# Shaping a minibinder against RfaH

A phenylalanine in a target loop, surrounded by aromatic side chains from the binder, marks this site on RfaH, a transcription and translation regulator from Legionellales. The binder has 67 residues and meets the site with two helices.

Target sequence, possibly a single domain: MYEDSRWYLVQCKPRESFRAELHLSNQGYQCFHPTYPVKKQISGLVKTVNFPLFPYYLFVLLSATSTWSTIRSTRGVNRLVSFNGIPASLDHNIIDGLQRHCARLNGHEAPPLFNCGDRVLITDGCFKELEAIVIATKGEERVSLLLNLFNRQQSLDLPISALKICR

Starting binder: SEEAEEIEERLYQEMDANFQEFYQVLLALSKSGDSEDSEKIFAKAFRKYQKGVSPLYKKILKIREKQ

Folding the sequences together gives this model.
Amino acid sequence: MYEDSRWYLVQCKPRESFRAELHLSNQGYQCFHPTYPVKKQISGLVKTVNFPLFPYYLFVLLSATSTWSTIRSTRGVNRLVSFNGIPASLDHNIIDGLQRHCARLNGHEAPPLFNCGDRVLITDGCFKELEAIVIATKGEERVSLLLNLFNRQQSLDLPISALKICR
Amino acid sequence: SEEAEEIEERLYQEMDANFQEFYQVLLALSKSGDSEDSEKIFAKAFRKYQKGVSPLYKKILKIREKQ
Repeated sequence: MYEDSRWYLVQCKPRESFRAELHLSNQGYQCFHPTYPVKKQISGLVKTVNFPLFPYYLFVLLSATSTWSTIRSTRGVNRLVSFNGIPASLDHNIIDGLQRHCARLNGHEAPPLFNCGDRVLITDGCFKELEAIVIATKGEERVSLLLNLFNRQQSLDLPISALKICR
Repeated sequence: SEEAEEIEERLYQEMDANFQEFYQVLLALSKSGDSEDSEKIFAKAFRKYQKGVSPLYKKILKIREKQ
């Protein structure tokens, strides 16, 4: 019975994959929309948010007996994806593997926002608009930086609120 | 605008093409069954996908923010 079903790839509108998942689920479709934690700087603060593993995509479980026609008209959905005229789908075993991968990512703390060697832009203070290299992080609030000023290397400790990633 | 919509559609098609490469790897892994190298093959393909999709995603977001 479940062997007659496959997971079909759905392309979502920009930033609307969670909206698409919600509306598809409310219509009774079984969705797979994997996410993992990332750290982002929001208003000068570091926060952990869930980010889609596949931006703009999710999977819907469909079989020959499923209603396919309403998927394309669902809010947040752009289209069902086909490659060479064949609807893109994956077997349960591959989706199960993706679920296990996603569970491992969610079971670990999100990677630090700032890493040794990262390039950053200073956004506040007397060094505003200068680029620097991360030497070390000091907890969640401060970063030690190396910058080249007037042909001299200087090290500084600044709060993360005064920095943006350049990578 | 009509030009922005055309550019966005091309970017969506590029996103699908990028995902298609990853999708073909997933299909190959499904057909070959479990191997000791399956996780390495998956991880390599996933990293390639992420590198390809990141700039496309940023471009689409910028277009929608300007419109």

All structures and outcomes here are computed, so experiments might tell a different story. Each variant is compared with the parent sequence, the best design so far, and its substitutions carry forward only if it improves on that parent.

## Ser30 to Asn, Tyr49 to Ala

What follows from an amide on helix 1 and one less ring on helix 2?

Prediction: The modelled interaction gets weaker. Asn30 adds hydrogen bonds to target Asp91 and Asn93, but Ala49 no longer reaches the target's loop phenylalanine, Phe54. The lost packing may outweigh the polar gains.

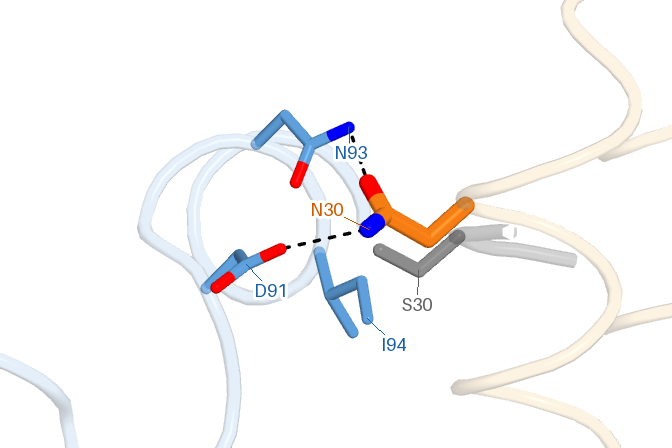
Ser30 to Asn, with the old side chain gray, the new one orange, and target Asp91, Asn93 and Ile94 blue. Each close-up shows one of several predicted models, with close polar atoms joined by dashes; only those that persist from model to model count as bonds in the text.

## Tyr12 to Met, Phe42 to Ala

How does the binder fare with an aromatic replaced on each helix?

Prediction: Predicted affinity increases, and this variant becomes the parent sequence. Met12 stays against target Gln11 and Tyr56 and gains a backbone hydrogen bond to Gln11, while Ala42 gives up target Leu98 and His101. Flexible methionine may seat helix 1 better, though neither substitution is tested alone.

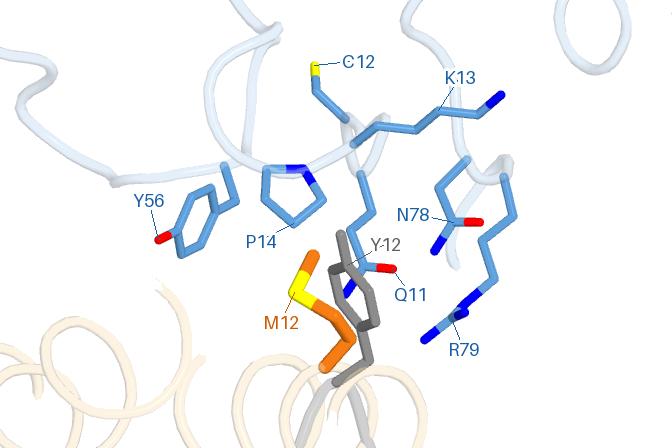
Tyr12 to Met beside target Gln11, Pro14 and Tyr56.

## Phe46 to Tyr

Does a hydroxyl on this helix 2 ring matter?

Prediction: The substitution is predicted to be helpful and is kept. The ring still rests on target Leu53 and Phe54, and now also hydrogen-bonds to the Leu53 backbone. Adding a polar bond without sacrificing packing probably explains the gain.

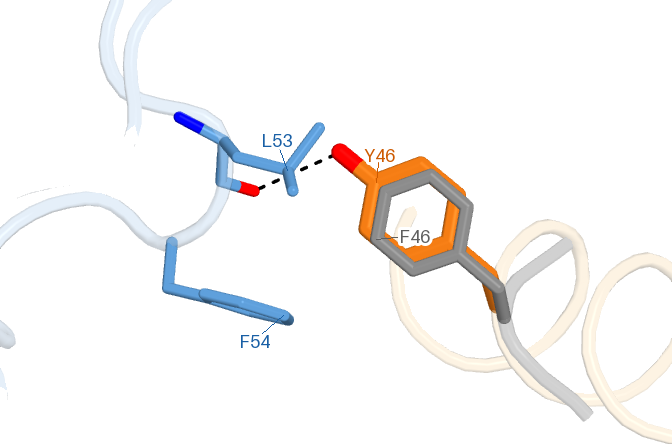
Phe46 to Tyr beside target Leu53 and Phe54.

## Met15 to Leu

What does a branched hydrophobic side chain do here on helix 1?

Prediction: Predicted affinity is essentially unchanged, so Met15 stays. Leucine preserves the packing against target Tyr56 and Tyr57 and the backbone hydrogen bond to the latter, suggesting that either shape fits.

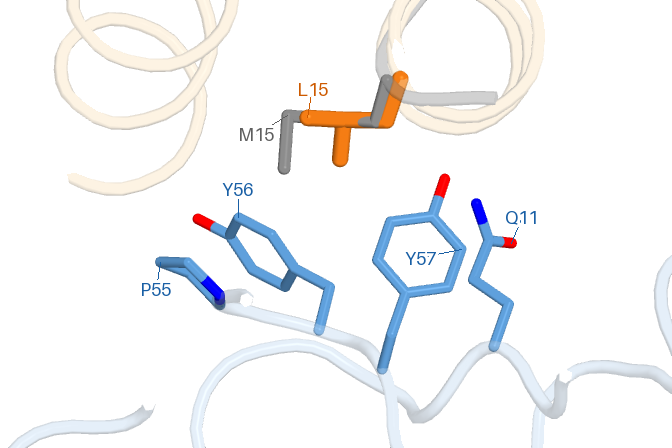
Met15 to Leu near target Pro55, Tyr56 and Tyr57.

## Phe22 to Gln, Tyr46 to Trp

What if one ring becomes an amide while another grows?

Prediction: Predicted affinity is far lower. In the parent sequence, both residues touch target Phe54, so disruption of that aromatic cluster is plausible. The variant cannot be placed reliably on the target, leaving its contacts unknown.

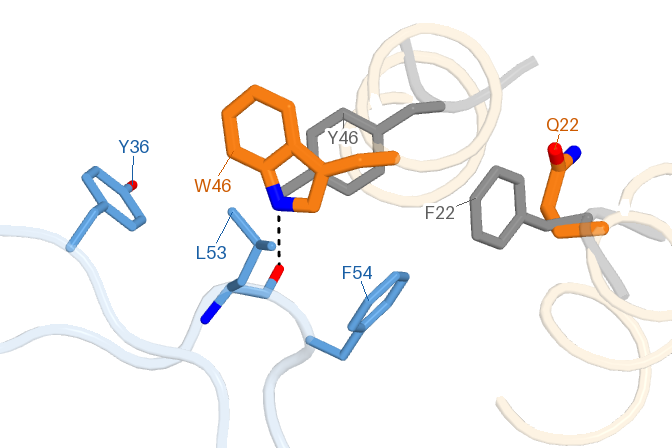
Tyr46 to Trp and Phe22 to Gln with target Tyr36, Leu53 and Phe54.

## Phe22 to Trp

How does helix 1 take a larger aromatic?

Prediction: The predicted effect is negative. Trp22 keeps target Phe54 and also reaches Leu98, but binder Met15 loses its packing on target Tyr57. The extra bulk may shift the helix.

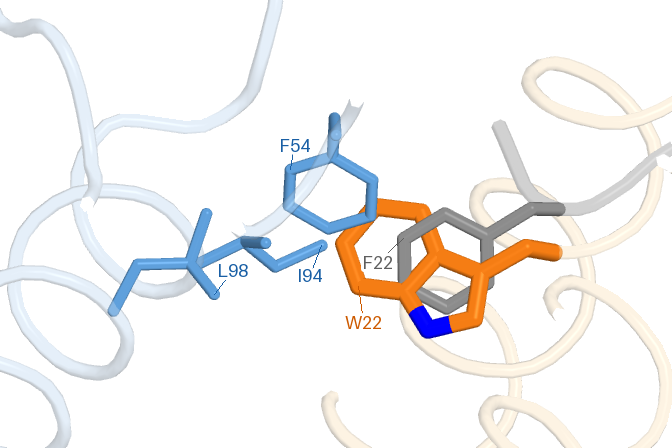
Phe22 to Trp among target Phe54, Ile94 and Leu98.

## Tyr46 to Trp

What does this helix 2 substitution do alone?

Prediction: The modelled interaction gets much weaker. Tryptophan still lies against target Leu53 and Phe54 but loses the hydrogen bond to the Leu53 backbone. Binder Met12 also loses its bond to target Gln11, suggesting that both tyrosine's hydroxyl and its size matter to the fit.

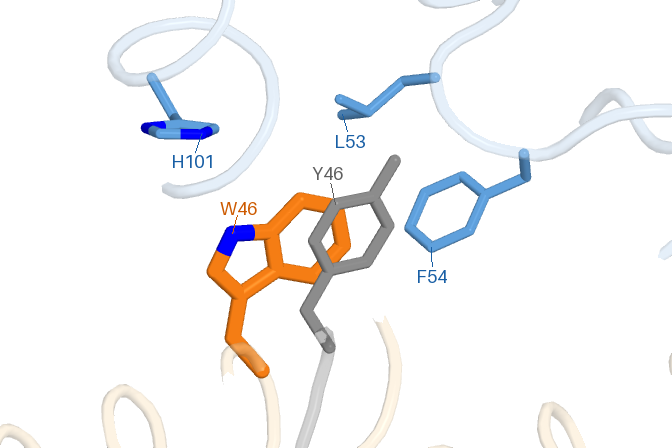
Tyr46 to Trp with target Leu53, Phe54 and His101.

## Asp16 to Glu, Ser30 to His

What comes of enlarging two polar residues on helix 1?

Prediction: Predicted affinity decreases sharply. Glu16 keeps the salt bridge to target Arg79 but loses the backbone hydrogen bond to target Tyr57, and binder Glu9 loses its own bridge to that arginine. His30, like serine, contacts target Asp91 and Ile94. The longer acid may distort the polar network, though histidine could contribute.

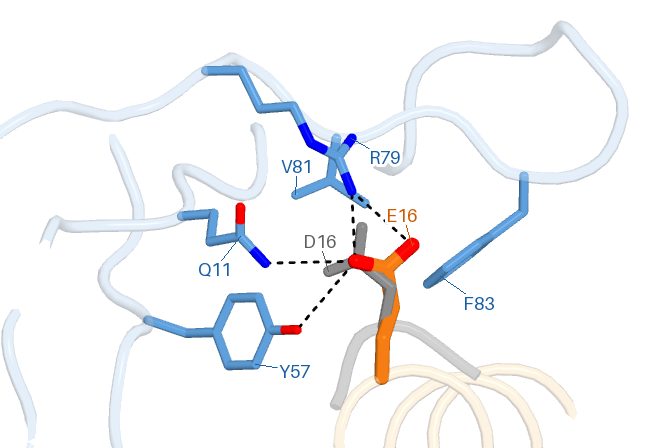
Asp16 to Glu near target Gln11, Tyr57 and Arg79.

## Tyr46 to Gly, Leu61 to Pro

How does helix 2 respond to glycine and proline?

Prediction: The pair is predicted to be very harmful. Gly46 abandons target Leu53 and Phe54, and Pro61 loses a marginal contact with target Tyr56. Binder Gln50 picks up a hydrogen bond to the Leu53 backbone, apparently too little compensation. Both new residues also tend to destabilize helices.

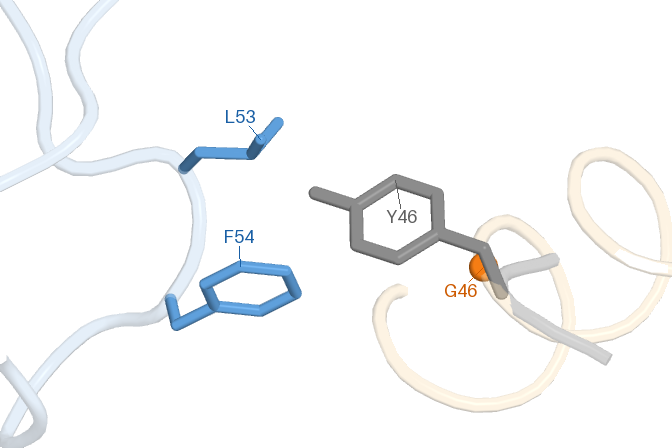
Tyr46 to Gly beside target Leu53 and Phe54.

## Ala42 to Phe, Leu61 to Glu

What happens when helix 2 regains a ring and acquires an acid?

Prediction: Predicted affinity is higher, and both substitutions enter the parent sequence. Phe42 meets target Leu98 again. Where leucine only grazed target Tyr56, Glu61 hydrogen-bonds to it and forms a salt bridge with target Arg15. Charge pairing, restored packing or both could be responsible.

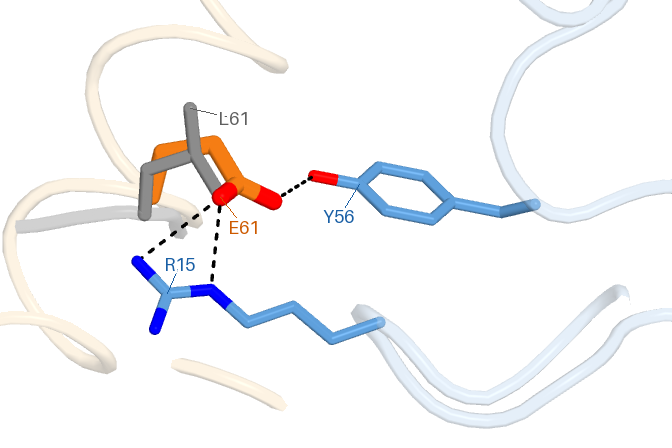
Leu61 to Glu beside target Arg15 and Tyr56.

## Tyr23 to Gln, Leu29 to Ala

What is the effect of two smaller side chains late in helix 1?

Prediction: Predicted affinity decreases. Gln23 retains the hydrogen bond to the backbone of target Ser89 and contact with Leu90, but loses the ring's packing on target Phe83 and Ala88. That seems the likelier cause, since Leu29 only brushed target Ile94.

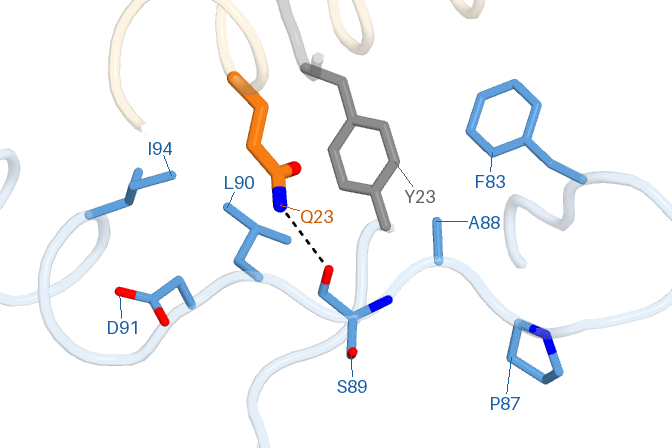
Tyr23 to Gln with target Phe83, Ala88, Ser89 and Leu90.

## Tyr23 to Thr

How does a short hydroxyl-bearing residue compare at this position?

Prediction: The predicted effect is strongly negative. Threonine hardly reaches target Leu90 and loses both the packing along target Phe83, Ala88 and Ser89 and the hydrogen bond. It appears too short to span the gap.

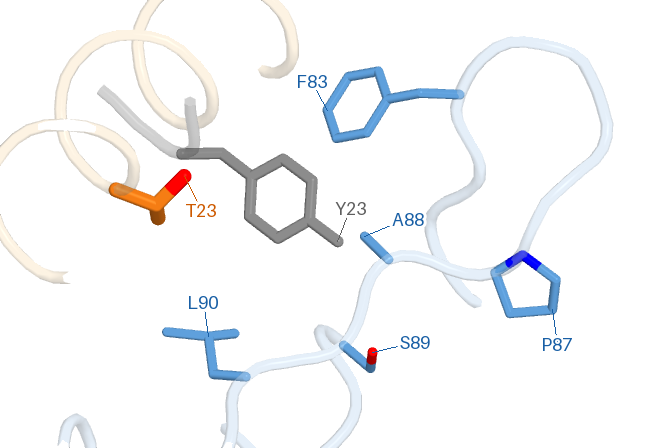
Tyr23 to Thr with target Phe83, Ala88, Ser89 and Leu90.

## Asp16 to Glu, Glu65 to Gly

What if the longer acid comes with a glycine near the binder's end?

Prediction: Predicted affinity is lower. Glu16 still pairs with target Arg79 but loses the hydrogen bonds to target Gln11 and Tyr57. Position 65 only skims target Arg15 either way, which points tentatively to the acid's length.

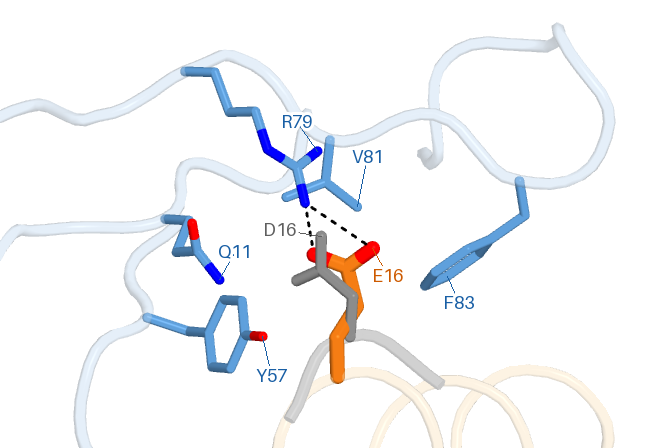
Asp16 to Glu among target Gln11, Tyr57, Arg79 and Phe83.

## Glu9 to Lys, Glu61 to Leu

What follows when one acid turns basic and another hydrophobic?

Prediction: The modelled interaction gets weaker. Lys9 loses the salt bridge to target Arg79, while Leu61 touches target Arg15 without pairing with its charge. Both arginines plausibly prefer acidic partners, but the two effects cannot be separated.

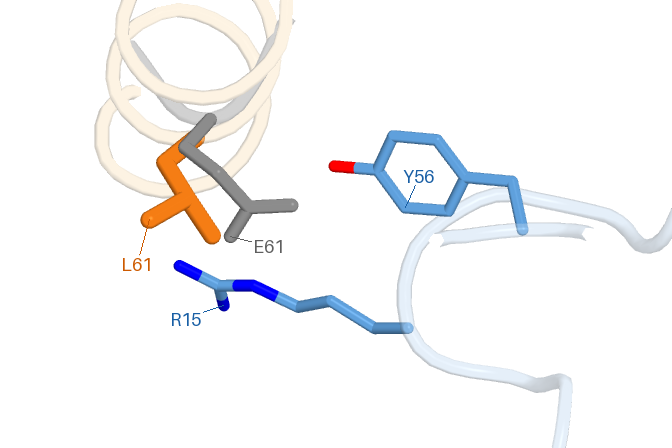
Glu61 to Leu beside target Arg15 and Tyr56.

## Met12 to Val, Tyr49 to Ile

How does a beta-branched residue on each helix fare?

Prediction: Predicted affinity decreases steeply. In the parent sequence, Met12 lies against target Gln11, Pro14 and Tyr56, and Tyr49 against target Phe54. No trustworthy bound structure emerges for the variant, so shorter reach and poorer helix formation are only possible explanations.

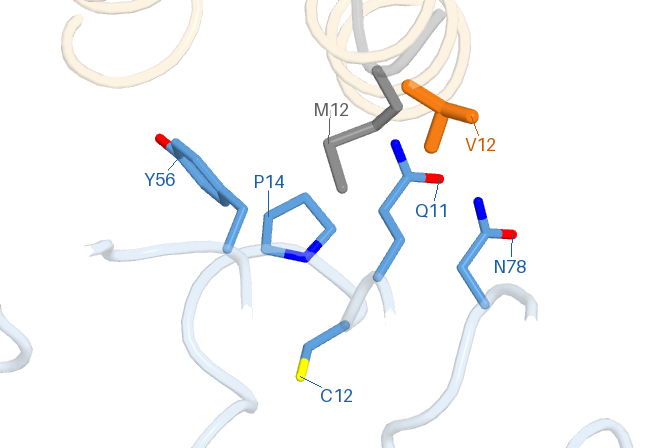
Met12 to Val near target Gln11, Pro14 and Tyr56.

## Gln13 to Val, Gln20 to Asp

Does replacing two helix 1 glutamines make a difference?

Prediction: The pair is predicted to be harmless but offers no clear gain, so the parent sequence stands. Position 13 still grazes target Arg79, and position 20 still leans on target Phe83. Neither contact seems to need an amide.

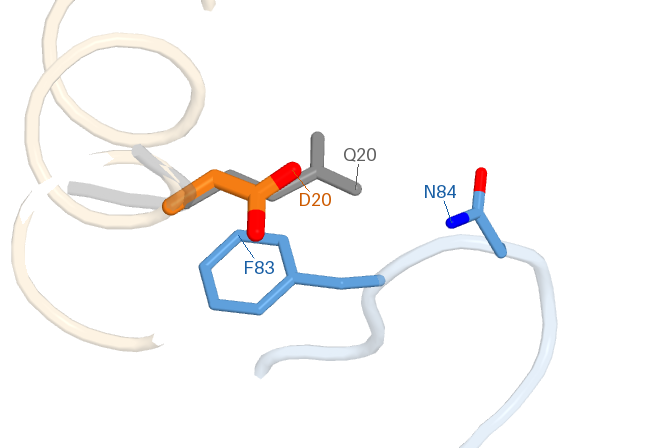
Gln20 to Asp beside target Phe83 and Asn84.

## Phe19 to Val, Phe22 to Leu

What happens when two helix 1 rings become aliphatic?

Prediction: The predicted effect is negative. Val19 keeps target Leu9 and gains Phe83, but loses target Phe54 and Tyr57. Leu22 touches target Leu9 and Phe54, and binder Leu26 gains contacts, while binder Tyr23 slips off target Phe83 and Ala88. The rearranged packing probably fits less well than the rings do.

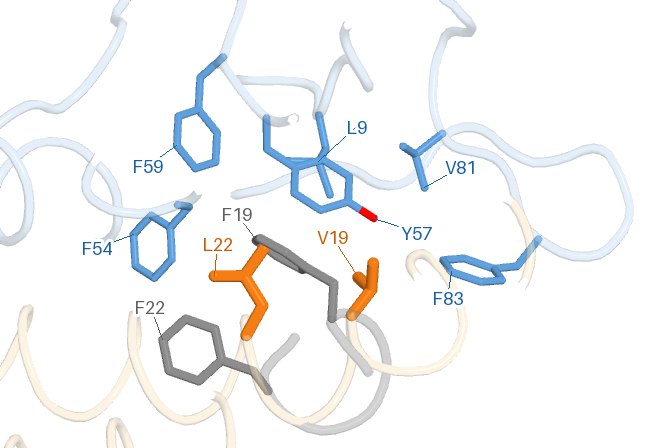
Phe19 to Val and Phe22 to Leu among target Leu9, Phe54, Tyr57 and Phe83.

## The resulting design

The best design is the variant made by Ala42 to Phe and Leu61 to Glu. It differs from the start by Tyr12 to Met, Phe46 to Tyr and Leu61 to Glu. Its predicted affinity is far higher, and its interface is modelled with confidence.

Final binder: SEEAEEIEERLMQEMDANFQEFYQVLLALSKSGDSEDSEKIFAKAYRKYQKGVSPLYKKIEKIREKQ

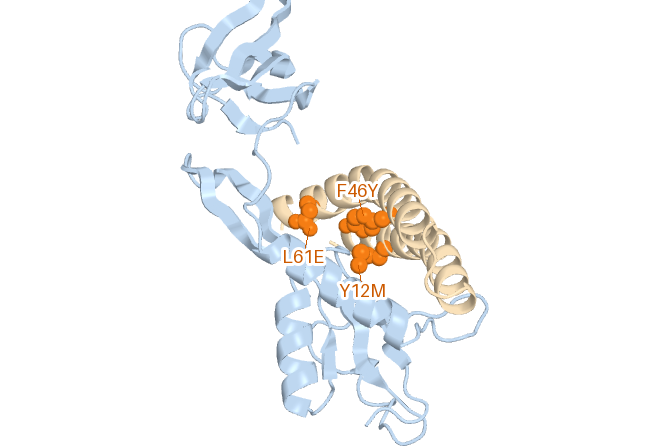
The whole final complex, with the target pale blue, the binder pale orange and side chains that differ from the start as orange spheres.

## What this target wants

The predictions favor aromatic packing around target Phe54, supplied by binder Phe19, Phe22, Tyr46 and Tyr49. The clearest preferences are for tyrosine at binder positions 23 and 46, where one side chain both covers a loop and hydrogen-bonds to its backbone.

Less directly, paired substitutions favor flexible Met12, short Asp16 in the network with target Gln11, Tyr57 and Arg79, and acids at binder positions 9 and 61 facing the target's arginines. Binder positions 13, 15 and 20 tolerate the replacements tried, while the value of Phe42 remains unresolved.

The predictions argue against tryptophan at binder position 22 or 46, shrinking the central aromatics, lengthening Asp16, and probably placing helix breakers within helix 2. New contacts alone are a poor guide, since several variants gain them and still lose predicted affinity.